How do you get a small helical protein to grip a surface where greasy rings and charged groups sit side by side? Covering a ring is usually rewarding, but covering the charge beside it strips away water, and something has to pay for that. This is the problem posed by our target, a DUF2846 domain-containing protein from Haliscomenobacter.

Here is the target: MLKYSFFVGLLLLFSAGENAEKATFVLYRGREFLGHAYEIKFNNHLVATIETNSFIEVVITPGKINIEASAFRGTKKTLTVTAEAGQVYFVKAYEEIDFWDHYLVMHLMDAEKAKKEVKKCLEIKVAKQPD

And here is our starting minibinder, 64 residues long: MSELERELEALRRGFEEQQAKITRSFVEFVRRNGGATEEDLENFVDVTRRQTDRYAEYLRKALQ

In silico complex, binder last:
Amino acid sequence: MLKYSFFVGLLLLFSAGENAEKATFVLYRGREFLGHAYEIKFNNHLVATIETNSFIEVVITPGKINIEASAFRGTKKTLTVTAEAGQVYFVKAYEEIDFWDHYLVMHLMDAEKAKKEVKKCLEIKVAKQPD
Amino acid sequence: MSELERELEALRRGFEEQQAKITRSFVEFVRRNGGATEEDLENFVDVTRRQTDRYAEYLRKALQ
């Protein structure tokens, strides 16, 4: 097959020089009546400020990924994921209120369920992707 | 018991003030959007339920 011959030739030419394949995170918030905005950091790199009914797409080097969400004078929350190359991870976030505090709860979501919910959200473009 | 009574009153006040903020936020959301969907109402119920559960947790700790 011509496909196999072409594939083998391409693999040999580029395999030694290619960068590690990236991991992708889709972090989203549903439609919420609580309106605080949260700064999102991946491995201490600020990627965006996320609002209600929005999502971001973050492409990052695989490995241990710390996702931090914070608001002005609110408690910081962290989710840690060991991310594999070529994988796509979905993170659902929602605002929680305590008597004296507010913060963003984050958790990994099943991809099929998350994709349906993300379709309802508006994309916030990440200006500078982390390394 | 005087100290316990002060703590319980502080918890009651905090809960009532926070619930009032939640309710006002929802009313303002409805006004801003010209209504609420069933999903919006479910979210309001969920937030309110979590606050009530937190109040119960704080009460439990205070009464131990």
């Amino acid at each position: 097959m011509l496909k196999y011959s072409f594939f083998v030739g391409l693999l040999l030419l580029f395999s030694a020089g290619e960068n590690a394949e990236k991991a992708t995170f889709v972090l989203y918030r549903g439609r919420e009546f609580l309106g605080h905005a949260y700064e999102i950091k991946f491995n201490n790199h600020l990627v965006a400020t996320i609002e209600t009914n929005s999502f971001i797409e973050v492409v990052i080097t695989p490995g241990k990924i710390n996702i931090e969400a914070s608001a002005f004078r609110g408690t910081k929350k962290t989710l840690t994921v060991t991310a594999e190359a070529g994988q796509v991870y979905f993170v659902k976030a929602y605002e929680e209120i305590d008597f004296w505090d507010h913060y963003l709860v984050m958790h990994l979501m099943d991809a099929e369920k998350a994709k349906k919910e993300v379709k309802k959200c508006l994309e916030i473009k990440v200006a500078k992707q982390p390394d | 018991m005087s100290e316990l009574e002060r703590e319980l009153e502080a918890l009651r006040r905090g809960f009532e003030e926070q619930q009032a903020k939640i309710t006002r936020s929802f009313v303002e959301f409805v006004r801003r959007n010209g209504g609420a969907t069933e999903e919006d109402l479910e979210n309001f119920v969920d937030v309110t339920r979590r606050q009530t559960d937190r109040y119960a947790e704080y009460l439990r700790k205070a009464l131990q």

Every structure and binding effect here is computed, not measured, and may be mistaken. We compare each variant with the best design so far, which I call the template.

We begin with R50W and R54N, on the binder's second helix. Both arginines form salt bridges with the target's Glu96, and Arg54 also pairs with its Asp98. On this prediction, the two mutations would make binding weaker. No reliable bound structure emerges, so we keep the template. Removing two positive charges opposite an acidic strand is a plausible cause, though we cannot divide the blame.

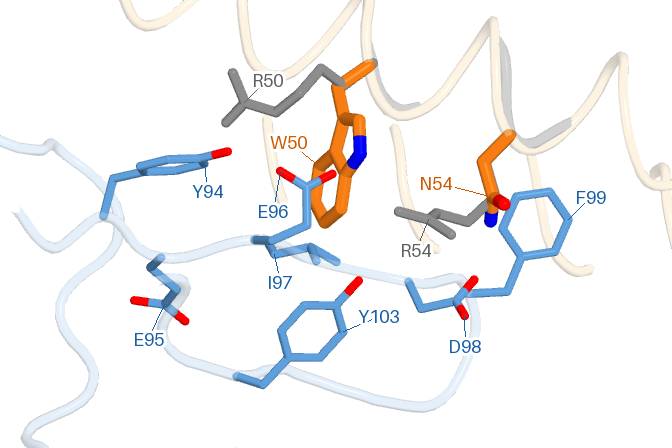
R50W and R54N overlaid on the template's pose near target Glu96 and Asp98, with old side chains gray, new ones orange and target residues blue. Only one of the repeated predictions is pictured each time, with dashes for its possible hydrogen bonds; a bond that most other predictions lack is treated as absent in the text.

Y55V changes a tyrosine on the same helix that rests against the target's Phe99. For this mutation, the model expects binding to fall. It cannot place the variant with confidence, but valine probably lacks the reach to meet that ring, and its branching suits a helix poorly.

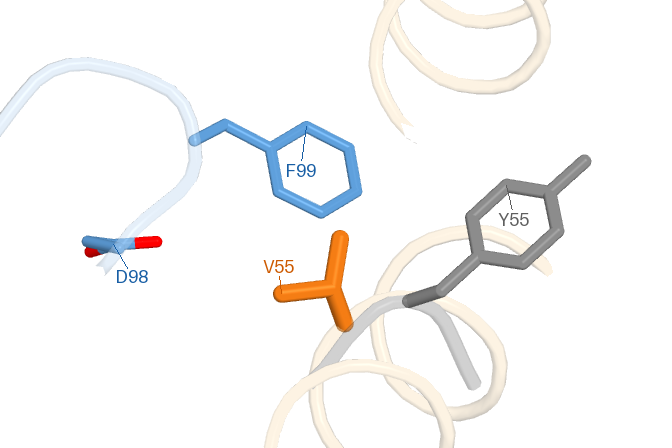
Y55V overlaid on the template's pose, beside target Asp98 and Phe99.

On the first helix, take S25L with F29R. Binder Ser25 touches the target's Phe33, while binder Phe29 lies across its Arg31, Glu32 and Phe33. The predicted effect on binding: unfavorable. The bound arrangement becomes uncertain. Trading a broad ring for a positive charge near target Arg31 could explain it, although the leucine may contribute.

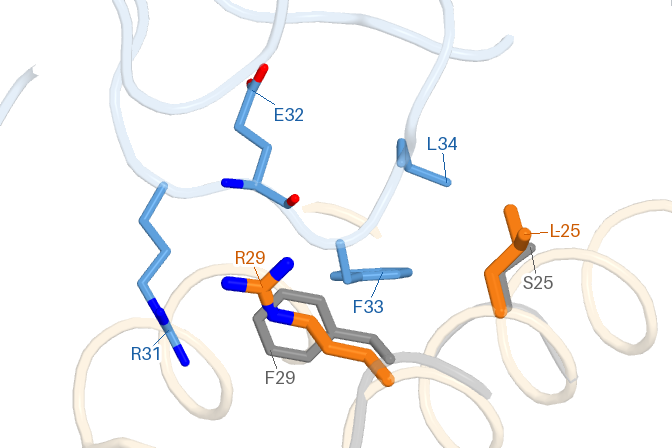
S25L and F29R overlaid on the template's pose, with target Arg31 through Leu34.

Now I22F with F44L, one on each helix, where both original side chains touch the target's Phe33. So, this variant versus the template: they are predicted to bind about the same. Binder Leu44 keeps that contact, and Phe22 meets target Leu34 and Ile97 instead. Meanwhile, binder Asn43 loses target Phe33 and binder Val47 loses target Leu34, so gains and losses may cancel. A tie leaves the template unchanged.

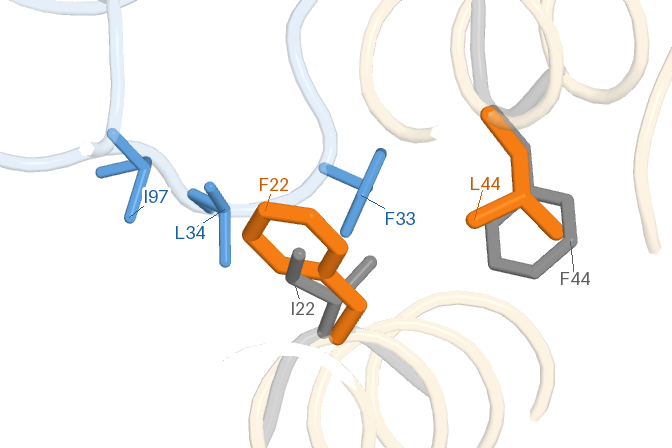
I22F and F44L among target Phe33, Leu34 and Ile97.

Next come L11V and R54Q. Leu11, on the binder's first helix, grazes target Phe99, and binder Arg54 bridges the two acids. Relative to the template, the pair seems to leave modelled complex formation essentially unaffected. The valine settles against Phe99, and the glutamine hydrogen-bonds to target Asp98. These contacts may offset the missing salt bridges.

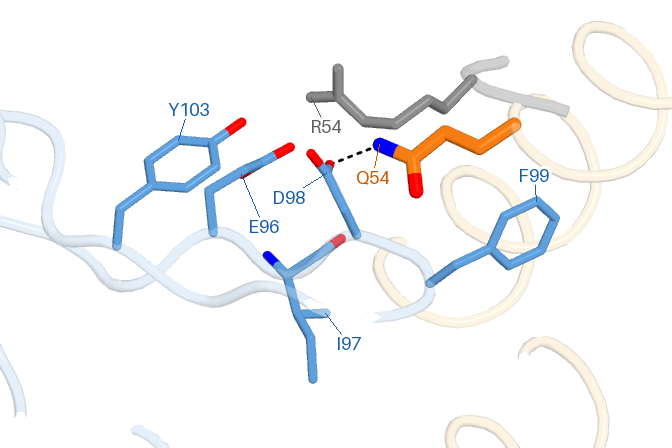
R54Q beside target Glu96 and Asp98.

Consider Q18E with R50N. Gln18, on the binder's first helix, touches target Ile97 and Phe99 and hydrogen-bonds to the backbone between them, while binder Arg50 pairs with target Glu96. Under these mutations, predicted affinity moves downward. There is no trustworthy complex to inspect, but adding an acid and removing a base should both be unwelcome opposite a negative surface.

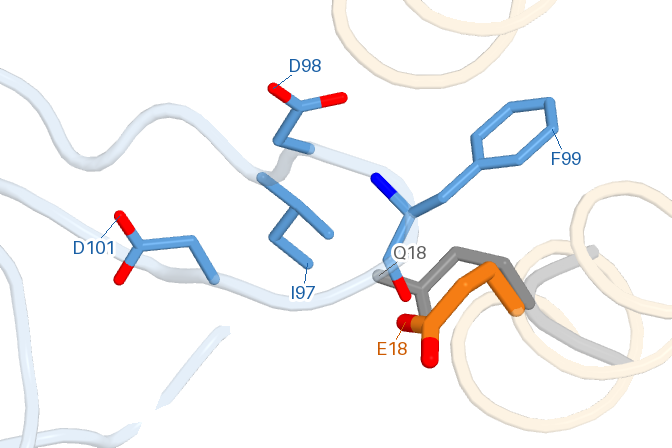
Q18E overlaid on the template's pose, near target Ile97, Asp98 and Phe99.

D40Q alters the second-helix aspartate that forms a salt bridge with the target's Arg31. By this calculation, it would weaken binding. The model finds no convincing placement. Glutamine is longer and neutral, so the likely loss is the charge pair securing this end of the interface.

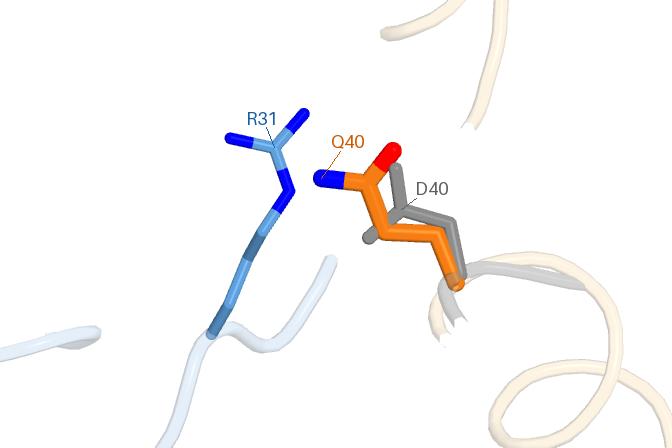
D40Q overlaid on the template's pose, beside target Arg31.

F44A cuts a binder ring that touches target Phe33 down to a methyl group. Here the model expects binding to hold roughly steady. Alanine still reaches Phe33, although binder Val47 slips off target Leu34. Perhaps enough other side chains surround Phe33 to make this ring dispensable.

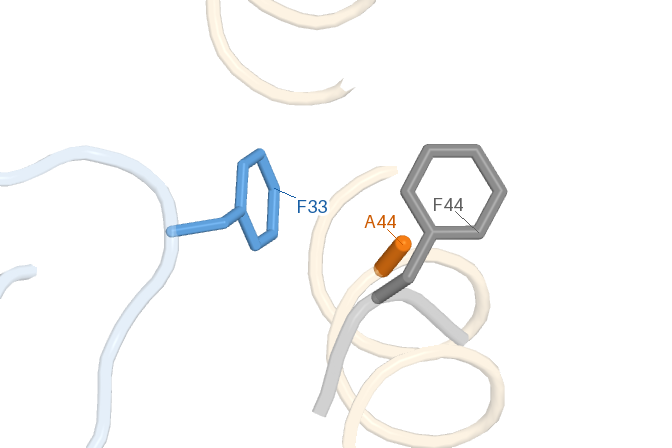
F44A beside target Phe33.

Now S25H with Q51M. Binder Ser25 sits against target Phe33, and Gln51, on the second helix, only brushes the target's Ile97, Asp98 and Phe99. The computed verdict: no appreciable effect. Histidine touches target Phe33 and Leu34, and methionine lies against all three of its neighbors, while binder Val47 again loses Leu34. The added contacts bring no evident reward, and we still have our starting template.

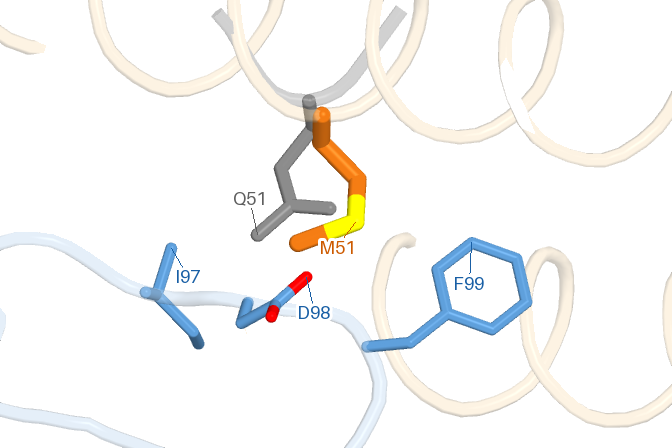
Q51M against target Ile97, Asp98 and Phe99.

Take Q18S with Y58R. Binder Gln18 lies along target Ile97 to Phe99, and Tyr58, on the second helix, hydrogen-bonds to target Asp98 and touches Phe99. So, variant versus template: the variant is predicted to bind far more tightly. Binder Arg58 makes a salt bridge with Asp98, both new residues touch Phe99, and binder Arg54 now also leans on target Glu96. Better charge pairing is an attractive explanation, but the smaller serine may help the fit too. Both mutations enter the template.

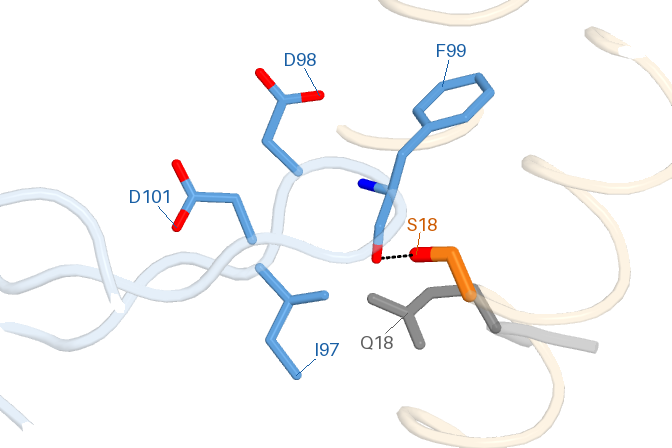
Q18S near target Ile97, Asp98 and Phe99.

R58K swaps that new arginine, with its contacts to target Asp98 and Phe99, for another positive residue. Relative to the template, it seems to disfavor complex formation in the model. Lysine keeps both interactions, so the contacts alone do not explain this. Arginine's flat guanidinium group may fit a carboxylate and a ring better, and we keep it.

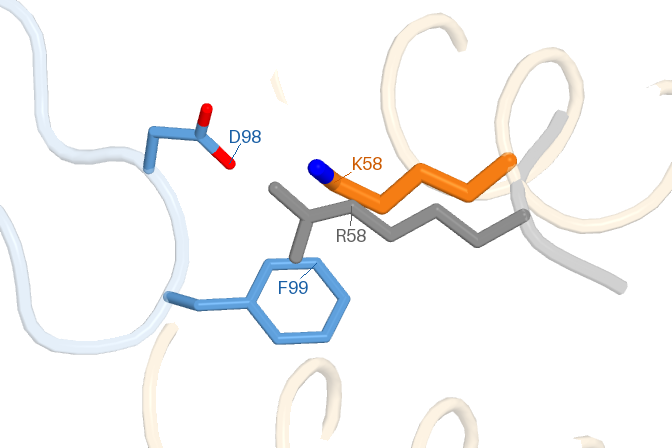
R58K beside target Asp98 and Phe99.

F26L replaces a first-helix ring that touches target Phe33. Under this mutation, computed affinity hardly moves. Leucine preserves the contact, suggesting that an aliphatic group can serve here. Elsewhere, binder Phe15, Ser18 and Gln51 release target Phe99, while binder Leu11 picks it up and binder Glu17 and Lys21 reach target Trp100. The template stands.

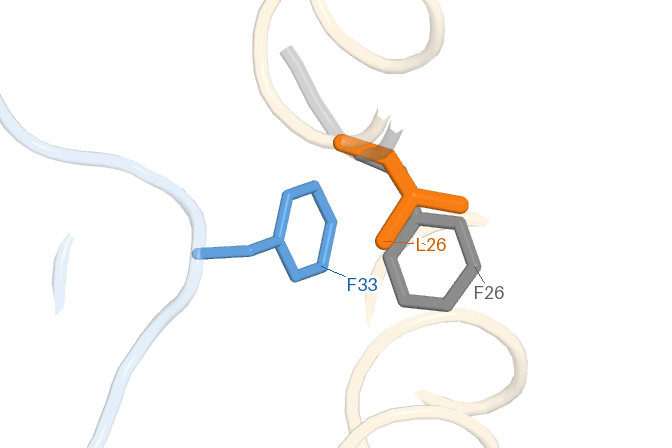
F26L beside target Phe33.

S25A removes the hydroxyl from the binder serine facing target Phe33. On this prediction, it would make binding stronger. The contact partner stays the same, so the reason is less obvious. Alanine favors a helix and may spare the cost of burying a polar group against a ring. We carry it forward.

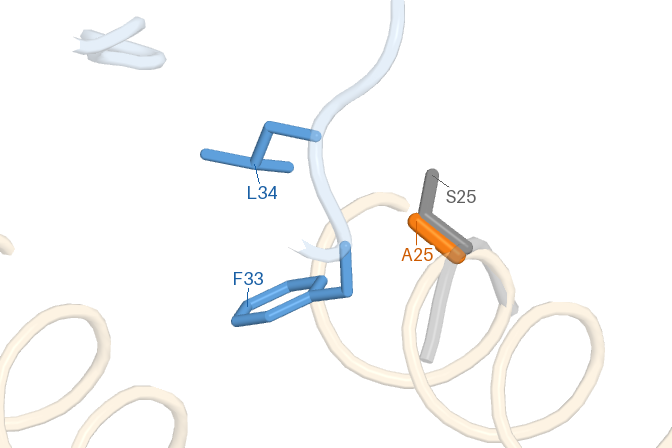
S25A near target Phe33 and Leu34.

Q51N shortens binder Gln51, which in this template rests on target Asp98 and Phe99. For Q51N, the model expects binding to rise. Asparagine only skims target Ile97 and Asp98, but binder Ser18 now touches both, while giving up its hydrogen bond to the Phe99 backbone. Binder Phe15 and Val47 also lose some contact. The shorter side chain may let the helices sit more comfortably, though the contacts leave this open. Asn51 joins the template.

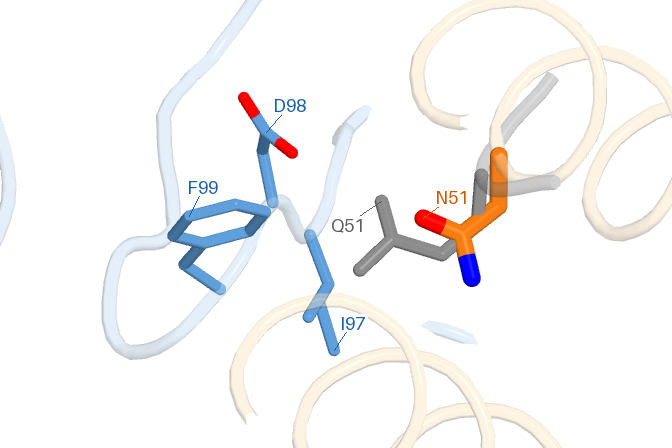
Q51N near target Ile97, Asp98 and Phe99.

Now F26Y with N51W. Binder Phe26 touches target Phe33, and binder Asn51 has only that light contact with the strand. The predicted effect: strongly unfavorable. Tyrosine still meets Phe33, tryptophan presses on target Asp98 and Phe99, and binder Ser18 comes away from target Ile97 and Asp98. The bulky indole may undo the previous adjustment, or the new hydroxyl may be costly to bury. We keep neither.

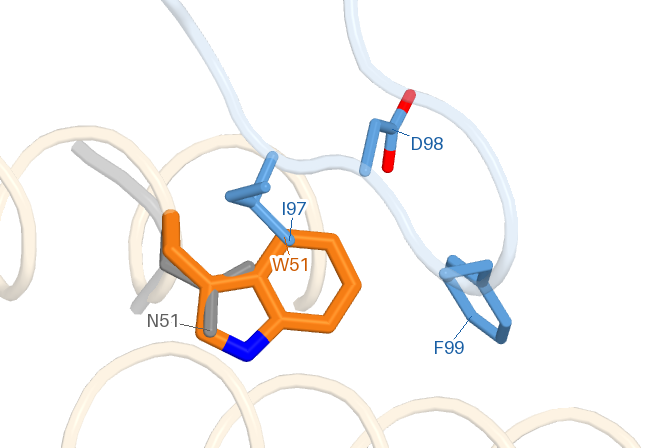
N51W near target Ile97, Asp98 and Phe99.

R50W, on its own, replaces the binder arginine paired with target Glu96. Set against the template, this variant is expected to bind far more weakly. No dependable complex emerges. With the mutation isolated, the lost salt bridge is a likely cause, consistent with both earlier variants that removed this arginine, though tryptophan's bulk could add to the damage.

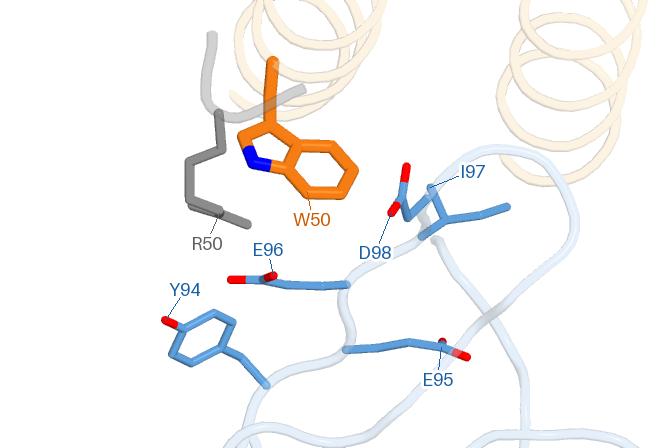
R50W overlaid on the template's pose, along target Tyr94 through Asp98.

The best design overall therefore carries Q18S, S25A, Q51N and Y58R. It is predicted to bind far better than the start, with a confidently modelled interface.

Its sequence is: MSELERELEALRRGFEESQAKITRAFVEFVRRNGGATEEDLENFVDVTRRNTDRYAERLRKALQ

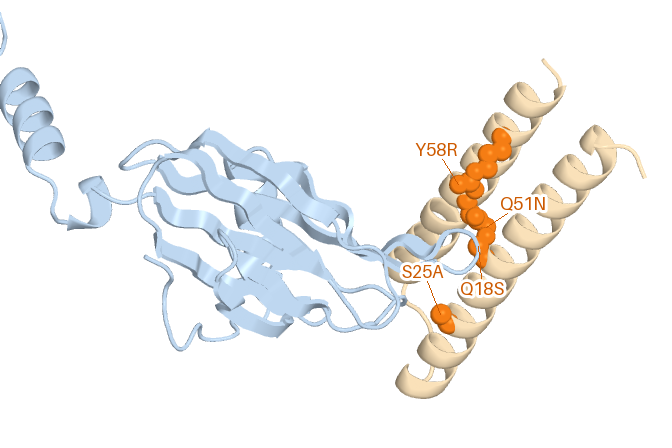
The whole final complex, with the target pale blue, the binder pale orange and the side chains changed from the start as orange spheres.

So what does this target want? The predictions favor matched charges: binder arginines at 50, 54 and 58 facing target Glu96 and Asp98, and binder Asp40 facing target Arg31. Position 54 tolerates glutamine, at least alongside L11V, whereas at 58 even lysine falls short. Around target Phe33, they favor a nonpolar pocket built from binder Ile22, Ala25, Phe26, Phe29, Phe44 and Val47, with room for smaller side chains at 26 and 44. Along target Ile97 to Phe99, they favor keeping binder Tyr55 and using compact polar residues at 51 and 18, although serine at 18 is tested only with Y58R.

The predictions argue against removing the binder's charges at 40 or 50 and against shrinking 55 to valine. More tentatively, because these mutations come in pairs, they warn against an acid at 18, arginine at 29 and tryptophan at 51.